Designing a nanobody against a FeoA-like domain

The target is a ferrous iron transporter FeoA-like domain-containing protein from Chromatiaceae.

Target sequence: MDQRVSNPVQLTELPAGTAAMVSQIAGGRELRRKLRGLGIRLGSRIRIEHRRGSGLVVSSGSVRVALGGGIVDKLLVTPVEPDPPEQH

Starting nanobody, numbered sequentially along the chain: QVQLVESGGRLVQTGGSLRLSCAASGDTSSIFNMGWFRQAPGKEREFVAAITLGSGRTYYADSVAGRFTISRDNAKNTVALQMNSLKPEDTAIYYCAAEARVGGRGYDEYWGQGTQVTVSS

The predicted pose of the binder on its target:
């Protein structure tokens, strides 16, 4: 099923409750390793659960992960939005 | 700070339509997202729809996509949720929510009191 895909945006811009795919991690190997240990890598589908300070709580599959502000600023995502019928 | 007031919830029949409204007041200049969540008795609150106030981009839960439409009135910091083809499973308290930027990098979340929507068979 074809879905609308927009340009990547900062993760922190997305409304709580929405889902997106991780498109870019703007950091080095250590950040990517840390995120991978938390179940987050390029192509991961995550949902923003709520905000926490300057950071976010996200879910990836069944796992909830708290990401600090310094980390969330380095994540670019592509929002995933259901394609409304008859509205192209 | 920010206050959110919902209106429009009521009893409707299956297949019917209803329009909810949410008005934001107070320190609204820092609000960057507004949206709707809902909670049925005994269930967790779930996301319904949201709109980004900068770009106007809209987001919908899979369960409501194609039936619900969120929109905004820029002049009044008001969002509306048009709900069509209503089903009994849409029965819930609908909460308006807003996200605002505070300080350098912080966020606040604001919630309305909720408005009851009941869809009868």
């Amino acid at each position: 099923m074809d879905q609308r895909v927009s340009n990547p945006v900062q993760l922190t811009e997305l409304p709580a409750g929405t889902a997106a795919m991780v498109s870019q991690i703007a950091g080095g190997r250590e950040l990517r390793r840390k995120l991978r240990g938390l179940g987050i890598r390029l192509g991961s589908r995550i949902r923003i659960e709520h905000r926490r300070g300057s950071g976010l709580v996200v879910s990836s599959g069944s796992v909830r992960v708290a990401l600090g502000g310094g980390i969330v600023d380095k994540l670019l995502v592509t929002p995933v939005e259901p394609d409304p019928p008859e509205q192209h | 700070q920010v206050q959110l007031v919902e209106s429009g919830g009521r009893l409707v029949q299956t297949g019917g339509s209803l329009r909810l409204s949410c008005a934001a007041s107070g320190d609204t200049s820092s609000i960057f997202n507004m949206g709707w969540f809902r909670q049925a008795p005994g269930k967790e609150r779930e996301f319904v729809a949201a709109i980004t106030l900068g770009s106007g981009r809209t987001y919908y839960a899979d369960s409501v996509a194609g039936r619900f439409t969120i929109s905004r009135d820029n002049a009044k910091n008001t969002v509306a949720l048009q709900m069509n083809s209503l089903k009994p499973e849409d029965t819930a308290i609908y909460y308006c929510a807003a996200e605002a930027r505070v300080g350098g990098r912080g966020y606040d979340e604001y919630w309305g009191q909720g408005t009851q929507v009941t869809v009868s068979s």

All structures and binding outcomes described here are computational predictions, not measurements.

1. The first round is F32Y/N33I/E99W/E109D. The nanobody's F32, E99 and E109 all meet target R51, through packing, a salt bridge and a backbone hydrogen bond respectively. In CDR1, N33 hydrogen bonds to the target's E13 backbone and touches P15. The combination is predicted to destabilize the complex severely, leaving no reliable binding mode. Isoleucine cannot make asparagine's hydrogen bond and tryptophan cannot form a salt bridge, so lost polar contacts are a plausible cause.

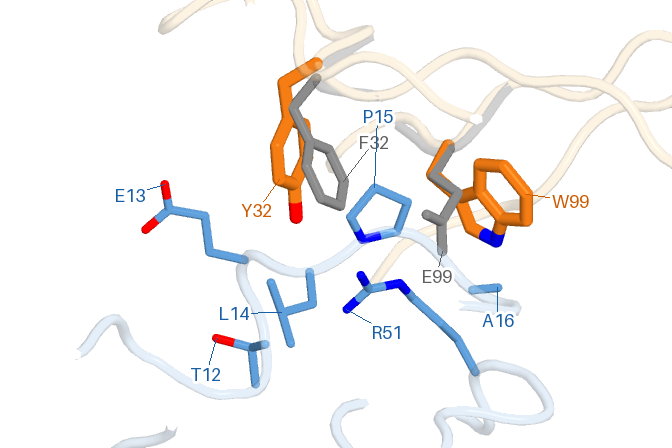
E99W and F32Y near target E13, P15, A16 and R51, with old side chains in gray, new ones in orange and target residues in blue. Only one of the repeated predictions is pictured each time, with dashes for its possible hydrogen bonds; the text goes by what most predictions agree on, which may be fewer bonds.

2. Next comes A50F/Y59H/G106H. In CDR2, A50 rests against target P15, and Y59 covers target L14, P15, T18 and P79. G106 in CDR3 only grazes the target's G53 and S54. Predicted affinity is far lower, and the model cannot place the nanobody with confidence. Phenylalanine may crowd P15, while histidine offers this largely nonpolar patch a smaller, more polar ring than tyrosine does.

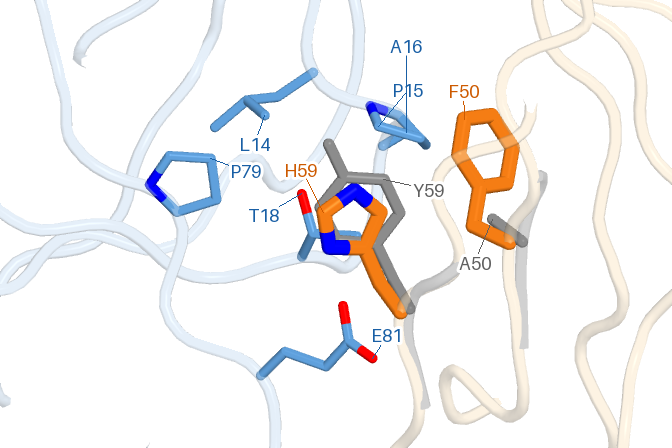
Y59H and A50F beside target L14, P15, T18 and P79.

3. T52N/S55K alters CDR2, where T52 touches target P15 and S55 makes no lasting contact. The pair is predicted to be beneficial and becomes the running best. The new N52 only brushes target E13, but K55 lies against that glutamate and forms a salt bridge with it. A long, positive side chain reaching an acidic one is the likeliest source of the gain, although the two replacements arrive together.

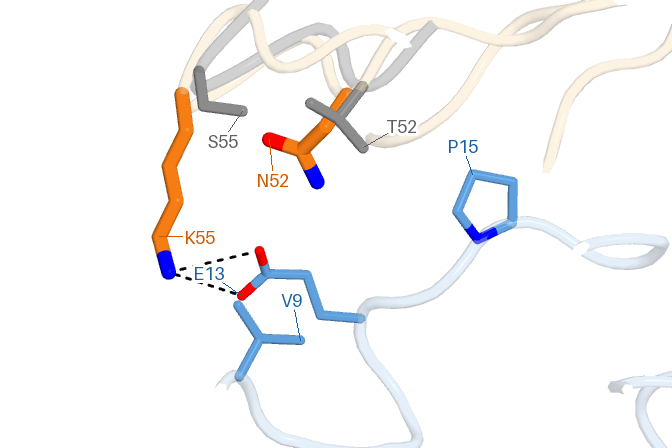
S55K and T52N with target V9, E13 and P15.

4. This round tries N33H/R57P/R105K/Y107K. N33 holds the target's E13 backbone, R57 contacts target S6 and P79, and R105 engages target G69 and D73. Y107 sits against target T12, R51 and S54, with a backbone-to-backbone hydrogen bond to G53. The set is predicted to be strongly deleterious, and no dependable pose emerges. Among several possible causes, lysine at 107 puts a positive charge beside target R51, and proline may distort CDR2.

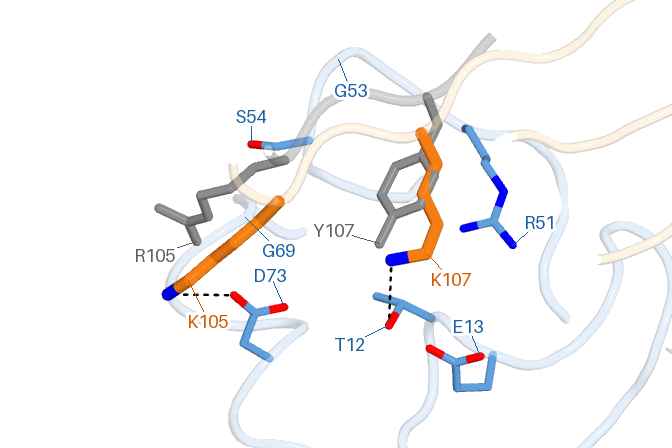
Y107K and R105K near target T12, R51, G53, S54, G69 and D73.

5. N33Q/Y107G lengthens the amide that reaches the target's E13 backbone and removes the ring lying against target T12, R51 and S54. Predicted affinity falls steeply, with the binding mode left unresolved. Glutamine keeps asparagine's chemistry but may overshoot its partner. Glycine gives up all side-chain packing and probably loosens CDR3.

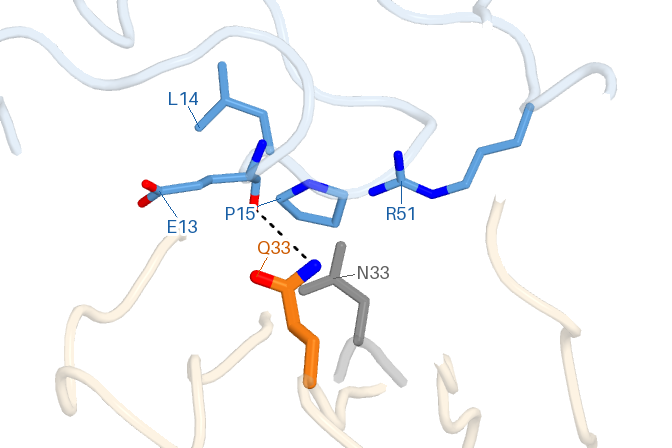
N33Q with target E13, L14, P15 and R51.

6. In N52H/R105N/Y107D/E109Y, N52 starts with only a faint contact to target E13. The CDR3 residues do more: R105 pairs with target D73, Y107 leans on target R51, and E109 hydrogen bonds to the R51 backbone. These replacements are predicted to destabilize the complex greatly, and no trustworthy pose remains. Aspartate might seem a good neighbor for arginine, but it lacks the ring's broad surface. Losing the D73 salt bridge may also matter.

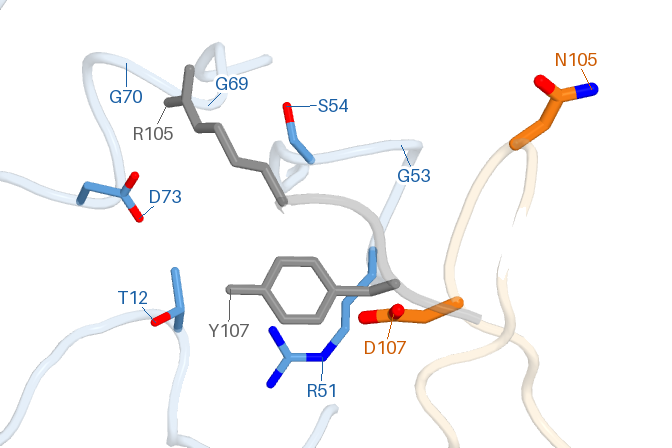
Y107D and R105N near target R51, G53, S54, G69 and D73.

7. The replacements here are N33G/K55E/R57K. N33 and K55 engage the backbone and side chain of target E13, respectively, while R57 touches target S6 and P79. The variant has far lower predicted affinity and no settled position on the target. Glycine removes the hydrogen-bonding amide, and glutamate turns an attraction into a likely repulsion, so the hold on E13 probably suffers on both fronts.

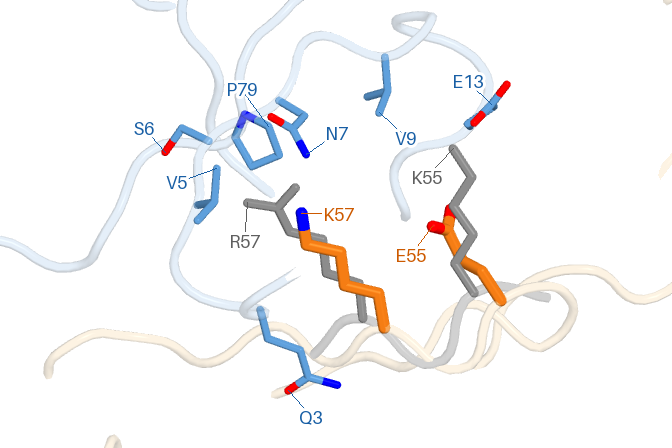
R57K and K55E with target S6, E13 and P79.

8. F32D/N33F changes neighbors in CDR1: F32, which lies against target R51, and N33, which meets target E13 and P15. The pair is predicted to be highly deleterious, with no convincing pose. Moving the aromatic ring along by one position probably suits neither site, since R51 loses a flat packing partner and the E13 backbone faces a bulky group with no hydrogen bond donor.

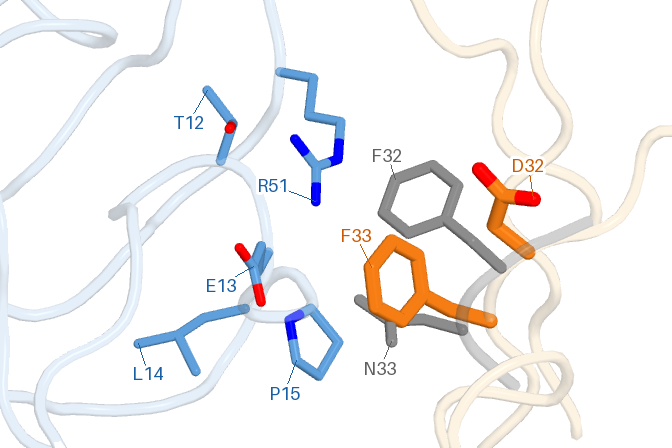
N33F and F32D beside target E13, P15 and R51.

9. V102T/G106Q/Y107F stays within CDR3. V102 has no persistent contact, G106 skims target G53 and S54, and Y107 lies against target T12, R51 and S54. The set is predicted to stabilize the complex and becomes the running best. T102 stays clear of the target, Q106 rests on target G53, and F107 keeps tyrosine's contacts while also reaching target G55. Elsewhere in the nanobody, N52 settles against E13, R101 takes over the salt bridge to D73 from R105, and R57 loses its hydrogen bond to S6. A snugger fit of CDR3 may explain the gain, though no single replacement can claim it.

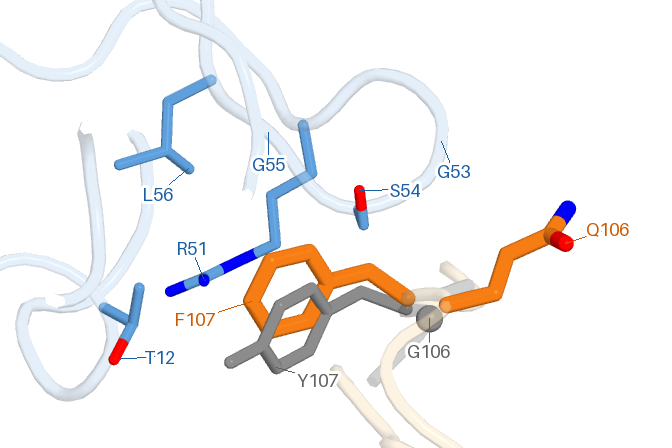
Y107F and G106Q with target T12, R51, G53, S54 and G55.

10. K55G/F107Y removes the lysine paired with target E13 and restores a hydroxyl to the ring beside target R51. Predicted affinity is lower. The nanobody's G55 makes no steady contact, and Y107 keeps only target R51 and S54, without the backbone hydrogen bond to G53. The nanobody's R101 also loses its salt bridge to D73. The missing charge pairs probably contribute. Tyrosine did make the G53 bond in an earlier design, so its hydroxyl cannot simply be blamed.

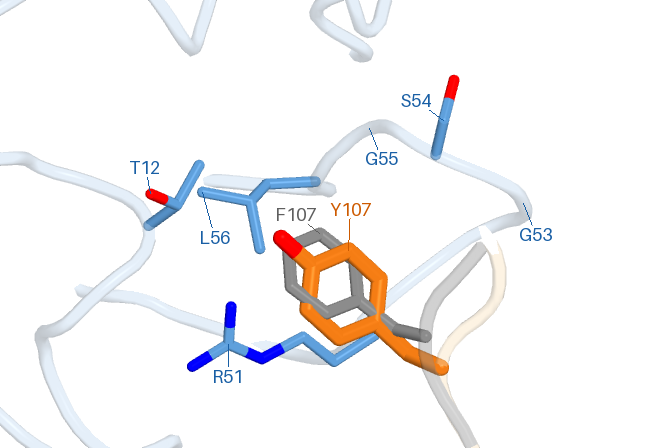
F107Y near target T12, R51, G53, S54 and G55.

11. F32W/Y59E/Q106P/F107L changes the rings flanking target R51 (F32 and F107), the tyrosine over target L14, P15, T18 and P79, and the glutamine on target G53. A large destabilization of the complex is predicted, and the pose becomes unreliable. Glutamate is probably a poor match for the nonpolar patch, while proline may bend the CDR3 backbone away from its hydrogen bond with G53.

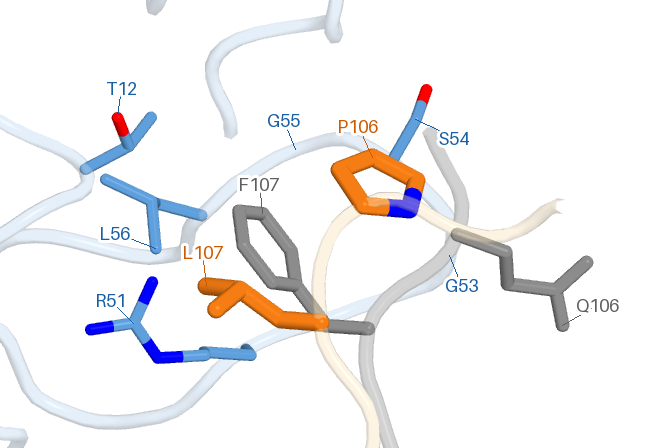
F107L and Q106P with target T12, R51, G53 and S54.

12. Y59V/R105A shortens Y59, which spans the patch around target P15, and R105, which now merely brushes target S54. This is predicted to be very deleterious, with no well-defined complex. Y59 has more contact to lose and is the stronger suspect: valine is nonpolar, but probably too short to cover the same surface.

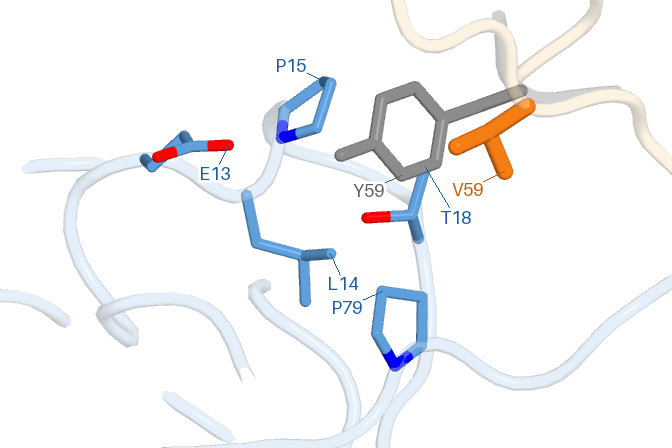
Y59V beside target L14, P15, T18 and P79.

13. The next combination is N33R/R57Y/R105W/F107L. N33 bonds to the target's E13 backbone, R57 meets target P79 and E81, R105 grazes target S54, and F107 lies against target R51 and its neighbors. Predicted affinity drops sharply, and the nanobody finds no consistent placement. Tyrosine cannot keep the salt bridge to E81, and arginine may be too long for the site that asparagine fills.

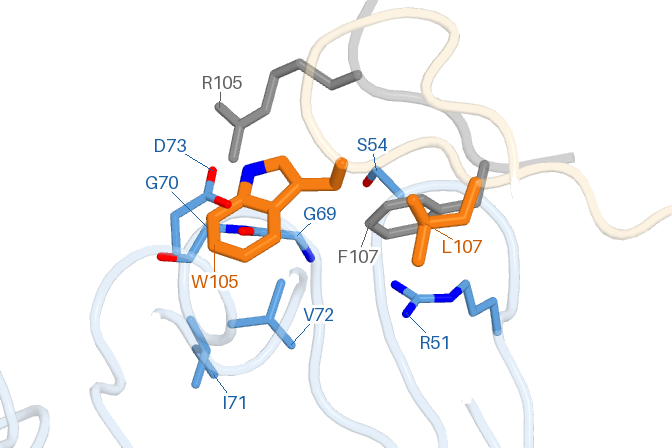
F107L and R105W near target R51, S54, G69 and D73.

14. N33Q/A50D/R57S replaces N33 and A50, both touching target P15, along with R57, the salt bridge partner of target E81. The trio is predicted to destabilize the complex badly, leaving its geometry uncertain. Aspartate would press a charge against a proline ring that cannot compensate for it, and serine has neither the reach nor the charge to pair with E81.

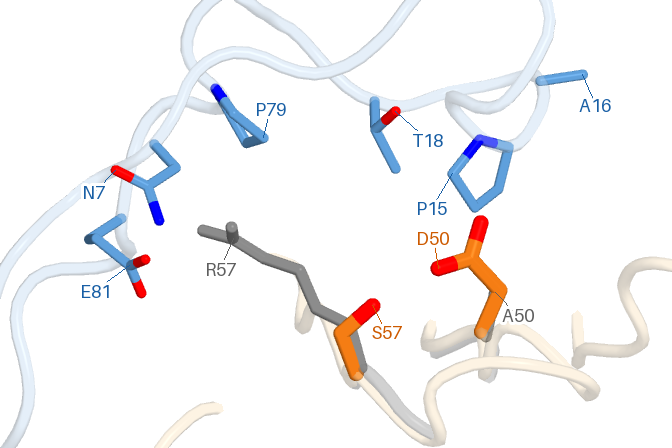
R57S and A50D with target P15, T18, P79 and E81.

15. F32L/A50V/N52R involves residues that rest against target R51, P15 and E13, in that order. The variant's predicted affinity is much lower, and no credible pose is found. Arginine near E13 looks attractive on charge alone, but it may not fit there. Alternatively, leucine may cover R51 poorly, or valine may crowd P15.

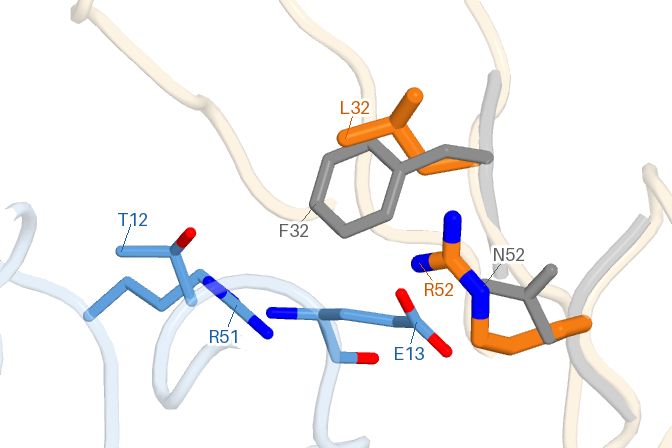
N52R and F32L near target T12, E13 and R51.

16. With F32Y/N33R/Y59A, the changes fall on the ring beside target R51, the amide bonded to the target's E13 backbone, and the tyrosine covering target L14 and P15. The effect is predicted to be severely deleterious, and the binding mode is again undetermined. Alanine would leave most of the tyrosine's patch uncovered, which could be enough whatever the CDR1 replacements do.

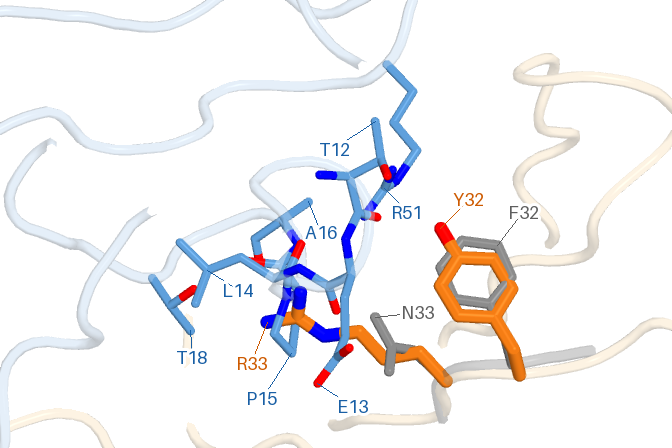
N33R and F32Y with target E13, L14, P15 and R51.

17. N52L/R105L puts leucine in place of N52, which lies against target E13, and R105, which only skims target S54. Predicted affinity is far lower, with no reliable pose. Such modest contacts do not readily explain so large a loss. A branched, nonpolar side chain may sit badly beside E13, or either loop may change shape.

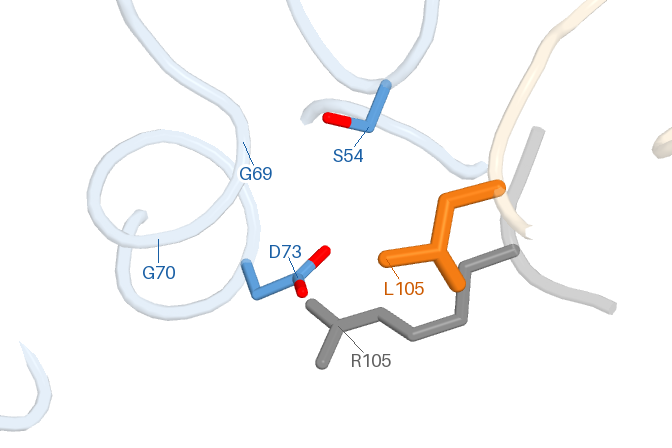
R105L near target S54, G69, G70 and D73.

18. T58K/G103T/G104R/R105G changes T58 next to the CDR2 contacts and a stretch of CDR3. Only R105 meets the target, and lightly, at S54. The set is predicted to be beneficial and becomes the running best. K58, T103 and R104 make no lasting contacts, and G105 just grazes target G53 and S54. The nanobody's R57 regains its hydrogen bond to S6, while N33 loses touch with P15. The new residues' contacts do not account for the gain, which may come from loop shape or added positive charge.

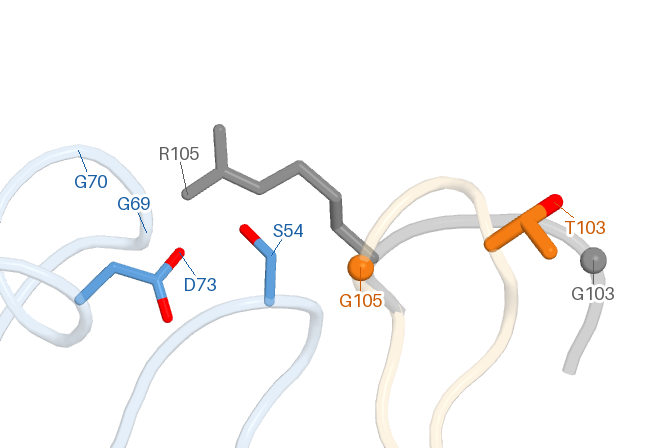
R105G and G103T with target S54, G69, G70 and D73.

19. A50V/F107L enlarges the alanine on target P15 and replaces the ring now lying against target T12, R51, S54 and L56. Although both replacements are conservative, they are predicted to destabilize the complex heavily, and no dependable pose survives. There may be no room for valine at P15, or leucine may be unable to stand in for a flat ring.

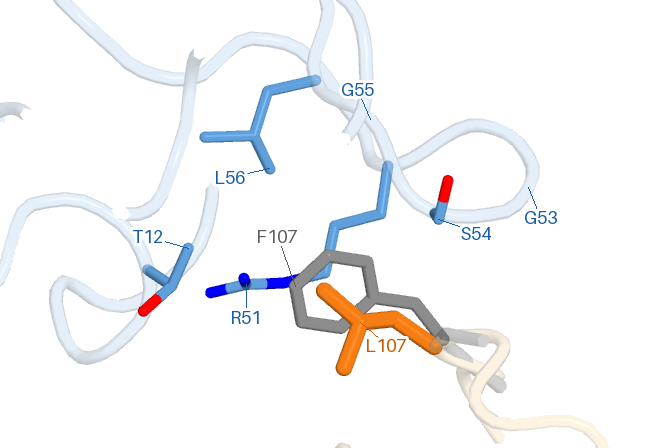
F107L beside target T12, R51, G53, S54 and L56.

The best design overall comes from round 18 and carries T52N/S55K/T58K/V102T/G103T/G104R/R105G/G106Q/Y107F, accumulated in rounds 3, 9 and 18. Its predicted affinity is far higher than the starting nanobody's, and its interface is modelled with confidence.

Final sequence: QVQLVESGGRLVQTGGSLRLSCAASGDTSSIFNMGWFRQAPGKEREFVAAINLGKGRKYYADSVAGRFTISRDNAKNTVALQMNSLKPEDTAIYYCAAEARTTRGQFDEYWGQGTQVTVSS

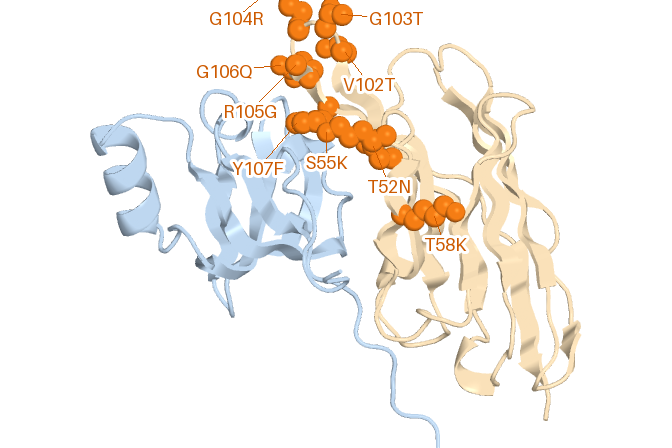
The whole final complex, with the target in pale blue, the nanobody in pale orange and side chains that differ from the start as orange spheres.

What does this target want from a binder? Every round combines replacements, so the preferences of individual positions are inferences. Around target R51, the predictions favor aromatic rings at nanobody positions 32 and 107, with E99 supplying a salt bridge and Q106 resting on nearby target G53. Over the target's P15 patch, they favor a small A50 and a broad Y59, with framework F47 against neighboring G17 and T18. At target E13, they favor the short amide of N33 for the backbone, with N52 alongside.

The predictions also favor long, positive side chains facing the target's acidic residues: K55 for E13, R57 for E81 and R101 for D73. Framework D62 and A65 extend the interface toward the target's P82 to P84 loop.

They disfavor combinations that replace F32, N33 or Y59, add bulk or charge at 50, remove the ring at 107, or take the positive charge from 55. The more promising room for change lies at positions with little or no target contact, such as 58 and 102 to 106, though even there the choice of side chain may matter.